Substitutions in a nanobody designed against an Actinomycetes histidine kinase

Target, a histidine kinase from Actinomycetes (possibly a single domain of it): MIDELRRLVHGMMPAALLERGLVAATEDLVDRVPIPTDLDVDAAADRLPPAVESTAYFVVAESLANAVKHARASALAVRLGRVDGLLRIEVRDDGVGGARIGGRGLRGMADRVDALGGQLSVDSPLDQGTRIVADVPCGS

Starting nanobody, numbered sequentially along the chain: QVQLQESGGGLVQAGGSLRLSCAVSGITFDDADMYWYRQAPGKQRELVAIILSGGSTIYADSAKGRFTISRDNTKNTVYLQMDNLKPEDTAVYYCNADLDDEEYWGQGTQVTVSS

Here is the predicted structure of the unmutated complex.
């Protein structure tokens, strides 16, 4: 059970993340999303510690999946930026909002972000879309 | 029978602090995800903070940096420490528990922040 779960989690990390890094892997994710998605990446959001990159990738992937599955959105936005030793990951949709915060994707995001000493924020007012922000320490 | 009882609300001047408590009975508290919501007059109810059964936390932007959610599983109690309070924090604050796809709500406690 535990070993099978570990393999499933590791199997979620694509070769692009391991070989080409967070920016390239994020571009690949955005290209697969069936909704127009704006991607804005700070040049400094590359070559981060492996744990930071894998957590950031997970947050983007789960946030995009939630938006596609639940939001009925016409547009998505992904931002990766670096400010004073923090990586900020932001995913926003223009969908229905009111997202149930206790969903499995949000738990996984919160647990991973917390493990790195980061902070997860969610705002999902009804009919105003959902905004997910993770701030993750990534060094000075 | 499930009960969620909020306490610690009241009147406070801007810049002050309050600590809200929510005592929970009738469920397995250790397994529950705990929430604070608030609702100001004429506004929709909004999330303030979550603490998951495992201890991980999620905050709304309005709470980030000023509010801290915590839990004490030995007392079956969740807390919201609110610092640097502002008049816009005036609202009824609700405790909410989520366990086994069931939601439970408290009656709420009034927080009023005067300028």
């Amino acid at each position: 059970m535990i070993d099978e779960l570990r393999r499933l989690v590791h199997g979620m990390m694509p070769a692009a993340l391991l070989e080409r890094g967070l920016v390239a892997a994020t571009e690949d994710l955005v290209d697969r999303v069936p909704i127009p998605t704006d991607l804005d990446v700070d040049a400094a959001a590359d070559r981060l510690p492996p744990a930071v990159e894998s957590t950031a990738y997970f947050v983007v992937a789960e946030s995009l999946a939630n938006a596609v599955k639940h939001a009925r959105a016409s547009a998505l936005a992904v931002r990766l930026g670096r400010v004073d030793g923090l990586l900020r990951i932001e995913v926003r949709d223009d969908g229905v909002g009111g997202a149930r915060i206790g969903g499995r994707g949000l738990r996984g995001m919160a647990d991973r972000v917390d493990a790195l000493g980061g902070q997860l924020s969610v705002d999902s007012p009804l009919d105003q879309g959902t905004r997910i922000v993770a701030d993750v320490p990534c060094g000075s | 029978q499930v009960q969620l009882q909020e306490s610690g609300g009241g009147l406070v001047q801007a810049g002050g602090s309050l600590r809200l408590s929510c005592a929970v009975s009738g469920i397995t508290f250790d397994d529950a995800d705990m929430y604070w919501y608030r609702q100001a007059p004429g506004k929709q109810r909004e999330l303030v903070a979550i603490i998951l059964s495992g201890g991980s936390t999620i905050y709304a932007d309005s709470a980030k940096g000023r509010f801290t959610i915590s839990r004490d599983n030995t007392k079956n109690t969740v807390y919201l420490q609110m610092d640097n309070l502002k008049p816009e924090d005036t609202a009824v604050y609700y405790c909410n528990a989520d366990l086994d796809d069931e939601e439970y709500w408290g009656q709420g406690t009034q927080v009023t922040v005067s300028s």

All structures and binding outcomes below are computed, and none has been measured.

(1) Provided L52R/I58L/Y59H is present, the binder's hold on the target is predicted to loosen greatly. All three sites lie in CDR2. In the starting design, the first parent sequence, L52 rests against target R107, I58 lies on target A110 and L120 to V122, and Y59 pairs its backbone with target L120 and V122. The mutant cannot be placed reliably. An arginine facing R107 may be repelled, but the substitutions cannot be judged separately.

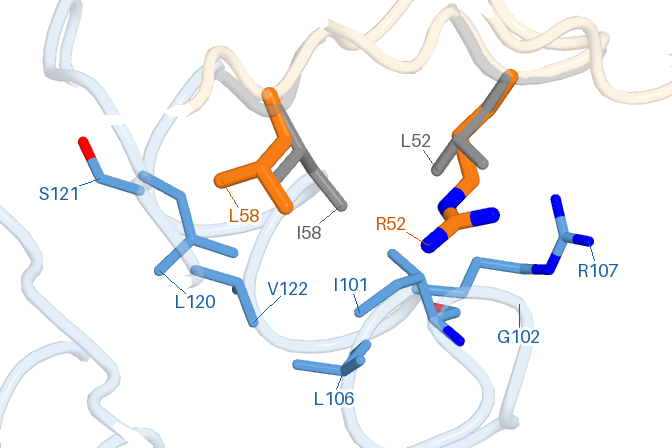
I58L and L52R laid onto the parent pose near target L106, R107 and L120 to V122, with old side chains gray, new ones orange and target residues blue. The close-ups each come from a single predicted structure, whose polar contacts are dashed; only those that persist from model to model count as bonds in the text.

(2) For T57A/I58L/E103M, predicted binding gets much worse, and no dependable complex emerges. Binder T57 and E103 only graze the target, whereas I58 sits between its helix and strand. Leucine branches farther from the backbone than isoleucine and may fit this space poorly. It is shared with mutant 1, but is not tested alone.

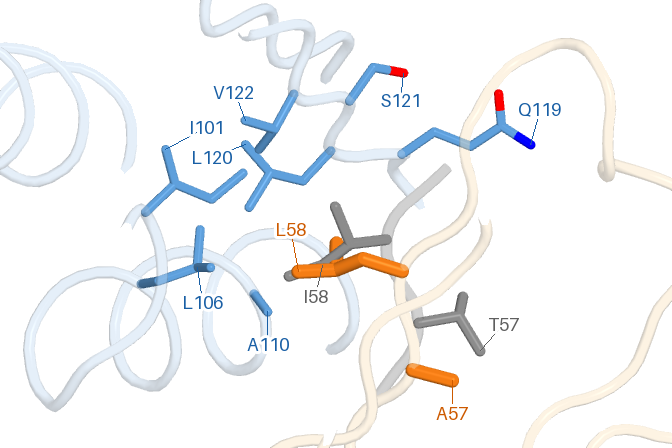
I58L and T57A with target A110 and Q119 to V122.

(3) The computed binding call for Y59D is a large loss. Binder Y59 leans on target Q119 while its backbone hydrogen-bonds to the target strand, and with aspartate the binding mode becomes uncertain. Backbone pairing is open to aspartate in principle, but a short, charged side chain that favors strands poorly probably supports it less well.

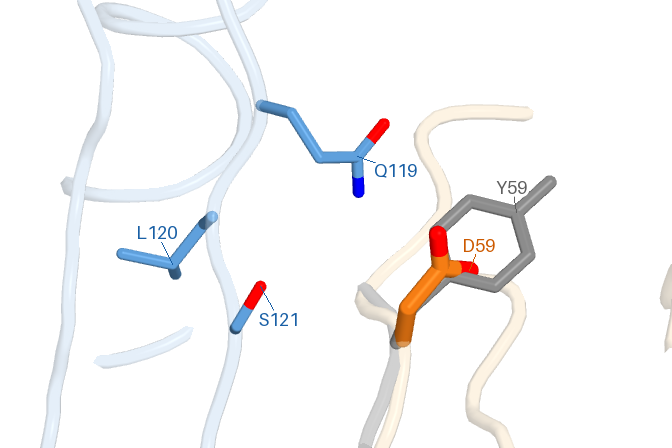
Y59D beside target Q119, L120 and S121.

(4) Introducing I58V is predicted to raise binding. Binder V58 keeps the contacts with target L120, S121 and V122, and meets L106 in place of A110. The hydrogen bond from binder Y35 also moves from the backbone of target G102 to that of I101. Valine retains the strand-favoring β-branch with one carbon fewer, which may let CDR2 settle more comfortably. This mutant becomes the parent sequence.

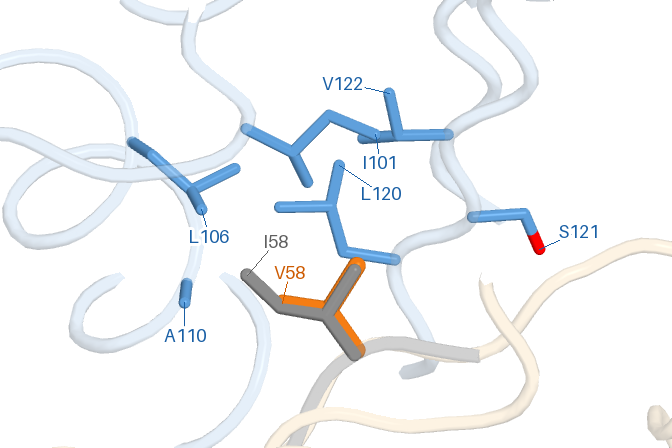
I58V among target L106, A110 and L120 to V122.

(5) Under I50V/S53Y/Y59H, the modelled interaction is strongly disfavored. In the parent sequence, I50 brushes target I101 and L106, S53 hydrogen-bonds to target R107, and Y59 pairs with the target strand. No reliable arrangement is found for the mutant. The polar histidine at 59 recurs from mutant 1 and is a possible cause, though neither mutant isolates it.

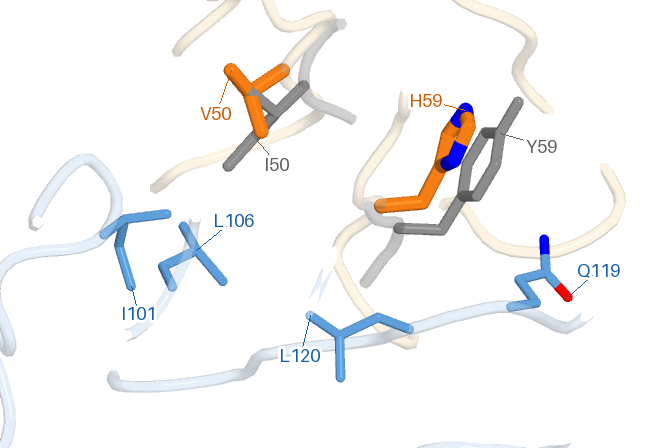
Y59H and I50V with target I101, L106, Q119 and L120.

(6) With T28I/V58I/E103Q in place, predicted binding is much weaker than for the parent sequence. Binder I58 returns from target L106 to A110, and binder Y35 gains contact with target I101. Position 28 in CDR1 stays clear of the target, and Q103 in CDR3 just reaches target R100. Undoing I58V plausibly contributes, but these small shifts do not explain so large a drop.

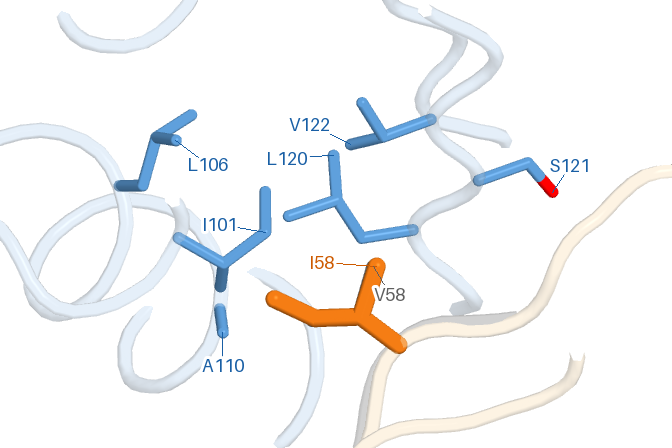
V58I with target L106, A110 and L120 to V122.

(7) Provided T57R/V58I/Y59W is present, the binder's hold is expected to stay about the same. W59 preserves the backbone pairing and lies against target Q119, R57 makes only glancing contact, and I58 again exchanges target L106 for A110. Framework D61 no longer rests on target D123. Isoleucine at 58 is thus tolerable in some settings, perhaps offset here by the tryptophan. The parent sequence is retained.

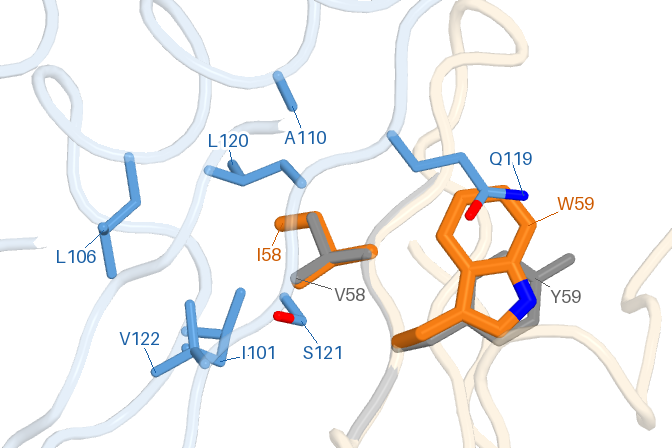
V58I and Y59W with target L106, A110 and Q119 to V122.

(8) When it comes to Y35S/L52M/V58Y, modelled binding gets far worse, leaving no trustworthy pose. Serine is probably too short to replace the hydrogen bond from binder Y35 to the target I101 backbone, and methionine changes the surface offered to target R107. Tyrosine is also much bulkier than the valine lodged against target L106 and L120. Any of these could contribute.

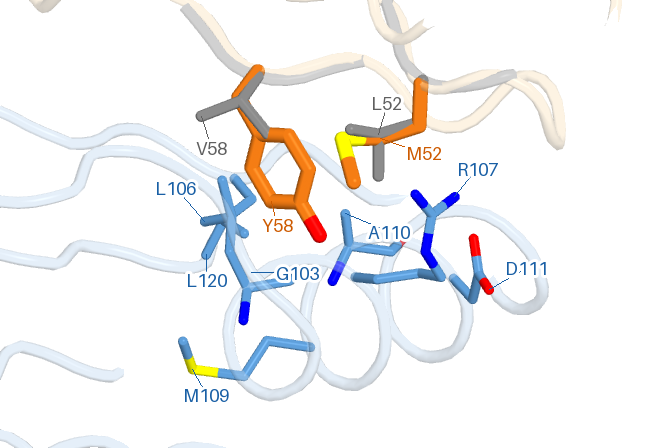
V58Y and L52M superimposed on the parent pose near target L106, R107, A110 and L120.

(9) The predicted binding call for D98E is a loss. In this parent sequence, D98 in CDR3 has no persistent target contact, while the longer glutamate forms a salt bridge with target R100. The contacts therefore do not explain the result. An added ion pair need not help, possibly because exposed, flexible charges give up water and freedom of movement to form it.

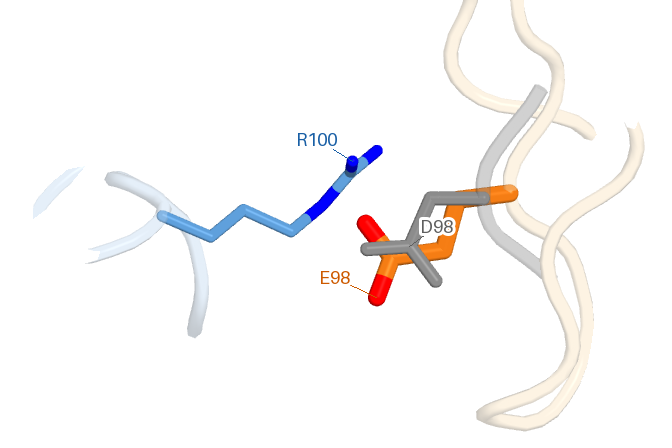
D98E beside target R100.

(10) Introducing D33A/S53D/Y59I is predicted to lower binding sharply, and the mutant's placement is unresolved. Binder D33 forms a salt bridge with target R107 and S53 hydrogen-bonds to it, so two partners of that arginine change at once. The strand-pairing residue at 59 changes too, and the responsibility cannot be divided.

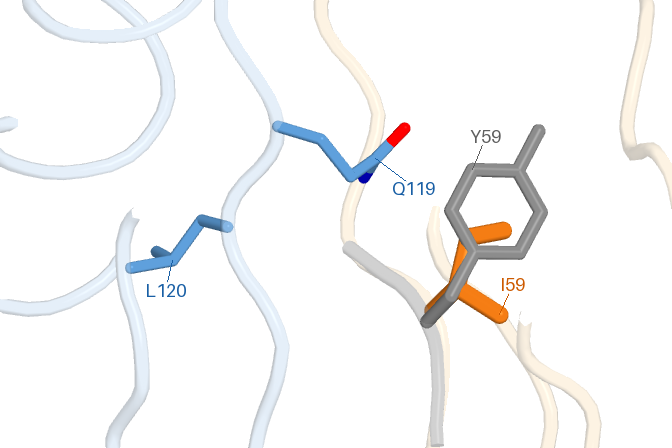
Y59I beside target Q119 and L120.

(11) Under S53D/S56A/E102V, the computed interaction is heavily disfavored. Despite its complementary charge, binder D53 only skims target R107, where serine made a hydrogen bond. A56 touches target A110 and D114 but has no hydroxyl to bond with D111. Binder V58 loses target L106, and position 102 remains out of contact. The two lost hydrogen bonds to the target helix offer a plausible explanation.

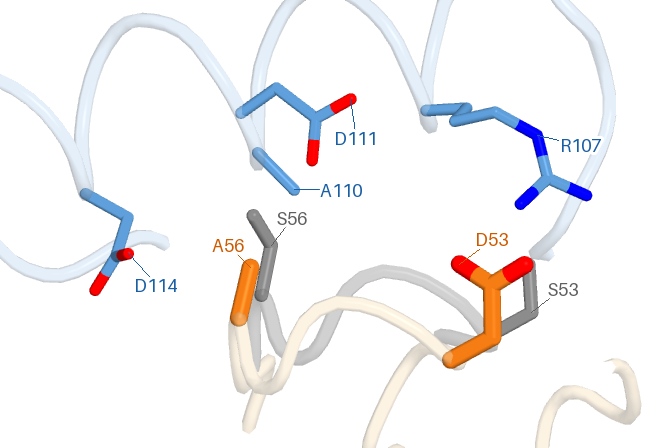
S56A and S53D with target R107, A110, D111 and D114.

(12) With L52I/S53Q/Y59L in place, predicted binding is stronger than for the parent sequence. I52 stays against target R107, and the longer Q53 both hydrogen-bonds to that arginine and lies along it. L59 keeps the backbone pairing and contacts target Q119, showing that a ring is not required here. Binder T57 gains a backbone hydrogen bond to Q119, while binder K64 loses contact with it. Fuller coverage of R107 and firmer strand contact may both help, and all three substitutions pass into the new parent sequence.

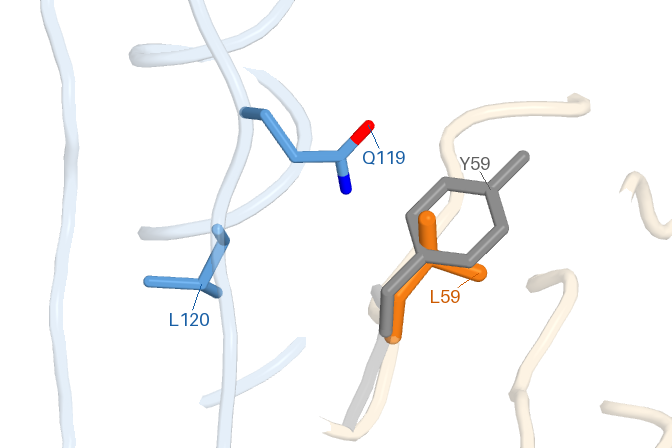
Y59L beside target Q119 and L120.

(13) Provided D33H/Y35L/D98L is present, the binder's grip is expected to slacken markedly. In the current parent sequence, D33 pairs with target R107, D98 pairs with target R100, and Y35 rests on R100 while hydrogen-bonding to the target I101 backbone. The mutant removes both acids and the hydroxyl, and yields no credible complex. The combined loss of polar partners is a likely reason.

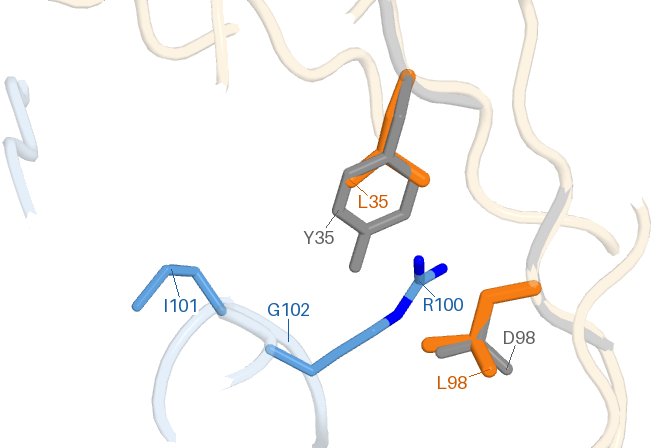
D98L and Y35L overlaid on the parent pose at target R100, I101 and G102.

(14) For D33W/V58L/N96E, predicted binding gets much worse, with no well-defined orientation. Tryptophan removes the salt bridge from binder D33 to target R107, and glutamate replaces N96, a hydrogen-bond partner of target R100. Leucine at 58 again accompanies a large loss, as in mutants 1 and 2, which is consistent with a shape mismatch without proving one.

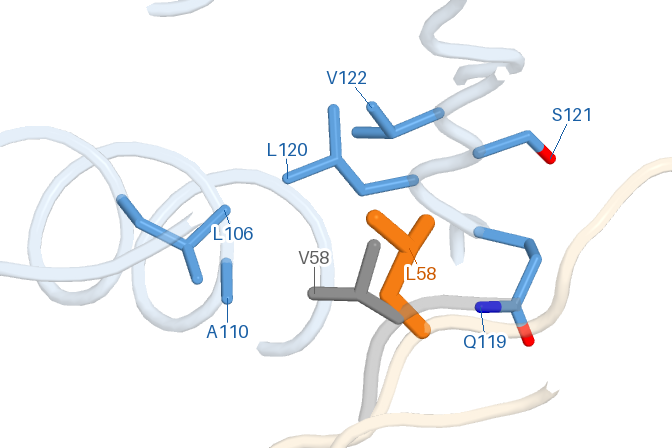
V58L laid onto the parent pose near target L106, A110 and Q119 to V122.

(15) The modelled binding call for I52F/Q53Y/E103Q is a gain. Where I52 met only target R107, F52 spreads over L106, R107 and A110. Y53 lies against R107 without glutamine's hydrogen bond, and Q103 hydrogen-bonds to target R100 in place of a salt bridge. Binder S56 adds close contact with target D111 but loses a hydrogen bond to D114, and the D33–R107 salt bridge and the Y35 bond to target I101 also disappear. Aromatic rings suit both a nonpolar helix face and the flat guanidinium of arginine, and may outweigh these losses. The three substitutions are carried forward together.

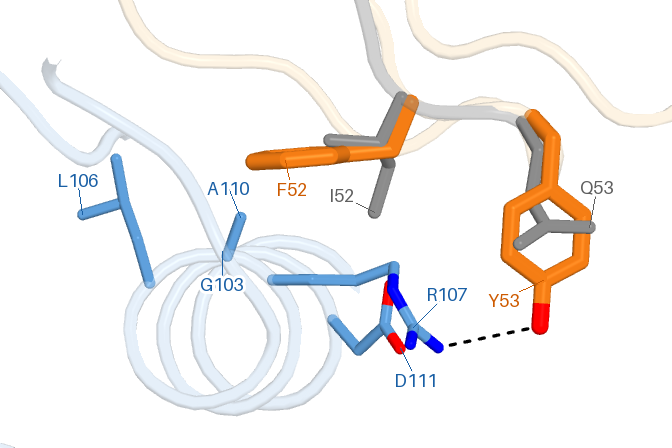
I52F and Q53Y with target L106, R107, A110 and D111.

(16) Introducing F52D is predicted to lower binding severely, and the binder no longer finds a convincing position. Aspartate might seem a natural partner for target R107, but it cannot replace the ring's coverage of L106 and A110. This single substitution suggests that nonpolar surface matters more at 52 than complementary charge.

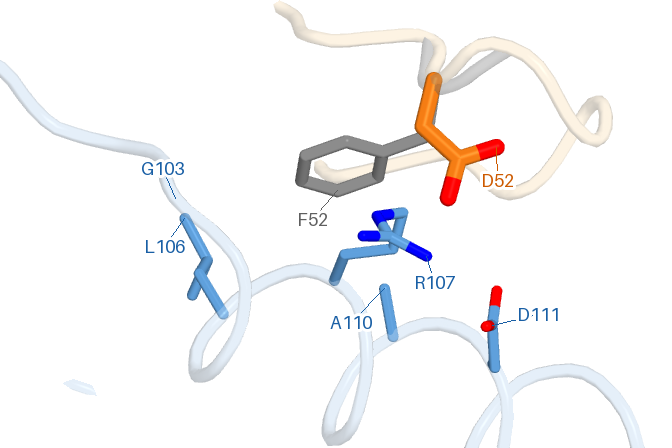
F52D superimposed on the parent pose near target L106, R107, A110 and D111.

(17) Under V58E, the computed interaction is greatly disfavored, and no reliable pose remains. Binder V58 sits against target L106 and L120 to V122. Glutamate would put a longer, charged side chain in this largely nonpolar space, probably at a high cost in lost hydration.

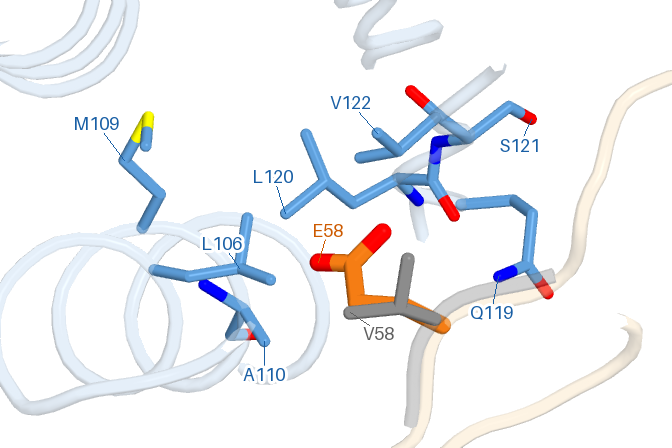
V58E overlaid on the parent pose near target L106, A110 and L120 to V122.

(18) With Y53S/S56K/V58I in place, predicted binding is far weaker than for the parent sequence, and the complex is poorly defined. The mutant removes the ring from target R107 and enlarges position 58. It also replaces binder S56, which fits closely against target A110, D111 and D114. Lysine complements those acids in charge but may be too long for the site, although its effect is not isolated.

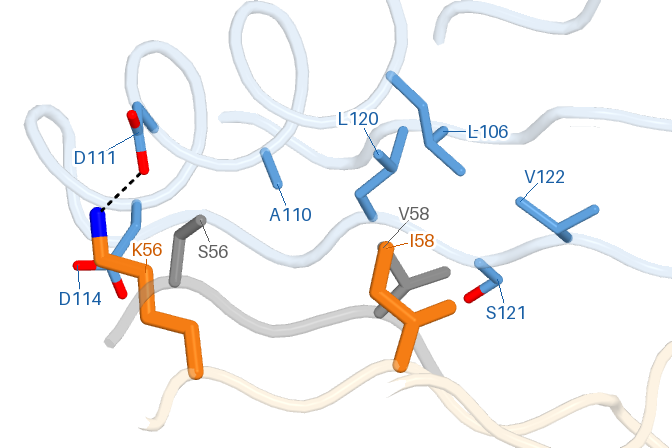
V58I and S56K with target L106, A110, D111, D114 and L120 to V122.

The best design overall is mutant 15, which differs from the start by L52F/S53Y/I58V/Y59L/E103Q. It is predicted to bind far better than the starting design, with a confidently modelled interface.

Final sequence: QVQLQESGGGLVQAGGSLRLSCAVSGITFDDADMYWYRQAPGKQRELVAIIFYGGSTVLADSAKGRFTISRDNTKNTVYLQMDNLKPEDTAVYYCNADLDDEQYWGQGTQVTVSS

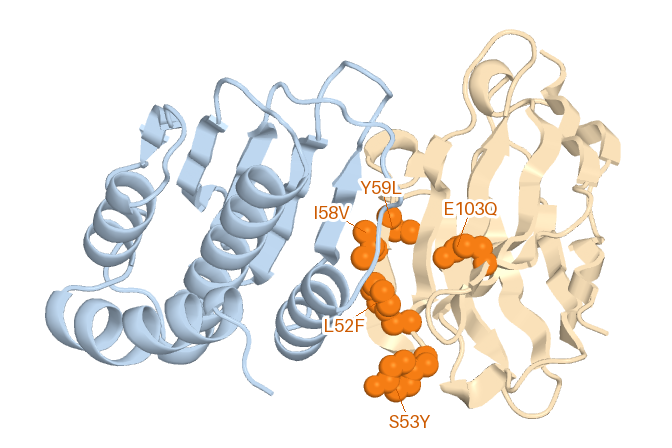
The whole final complex, with the target pale blue, the binder pale orange and side chains that differ from the start as orange spheres.

The predictions favor a binder whose CDR2 covers the target helix and pairs with the neighboring strand. Position 58 is best served by a small, β-branched, nonpolar residue against target L106 and L120 to V122, with valine preferred to isoleucine. Position 59 needs to maintain backbone bonds to target L120 and V122, as leucine, tyrosine and tryptophan do. On the helix, the favored combination is phenylalanine at 52 over L106, R107 and A110, tyrosine at 53 against R107, and a small hydrogen-bonding serine at 56 beside D111.

Around this core, the favored design surrounds target R100 with binder Y35, Y37, N96, D98 and Q103. Framework L47 rests on target I101, and framework D61 and K64 form salt bridges with target R131 and D135, although these three positions are never varied.

The predictions argue most directly against aspartate at 52 or 59, glutamate at 58, and lengthening D98 to glutamate. Leucine or tyrosine at 58, histidine or isoleucine at 59, aspartate at 53 and replacements of D33, Y35 or S56 are also suspect, but appear only in combinations. In these models, fit and nonpolar coverage are better guides than simply placing an opposite charge near a charged target residue.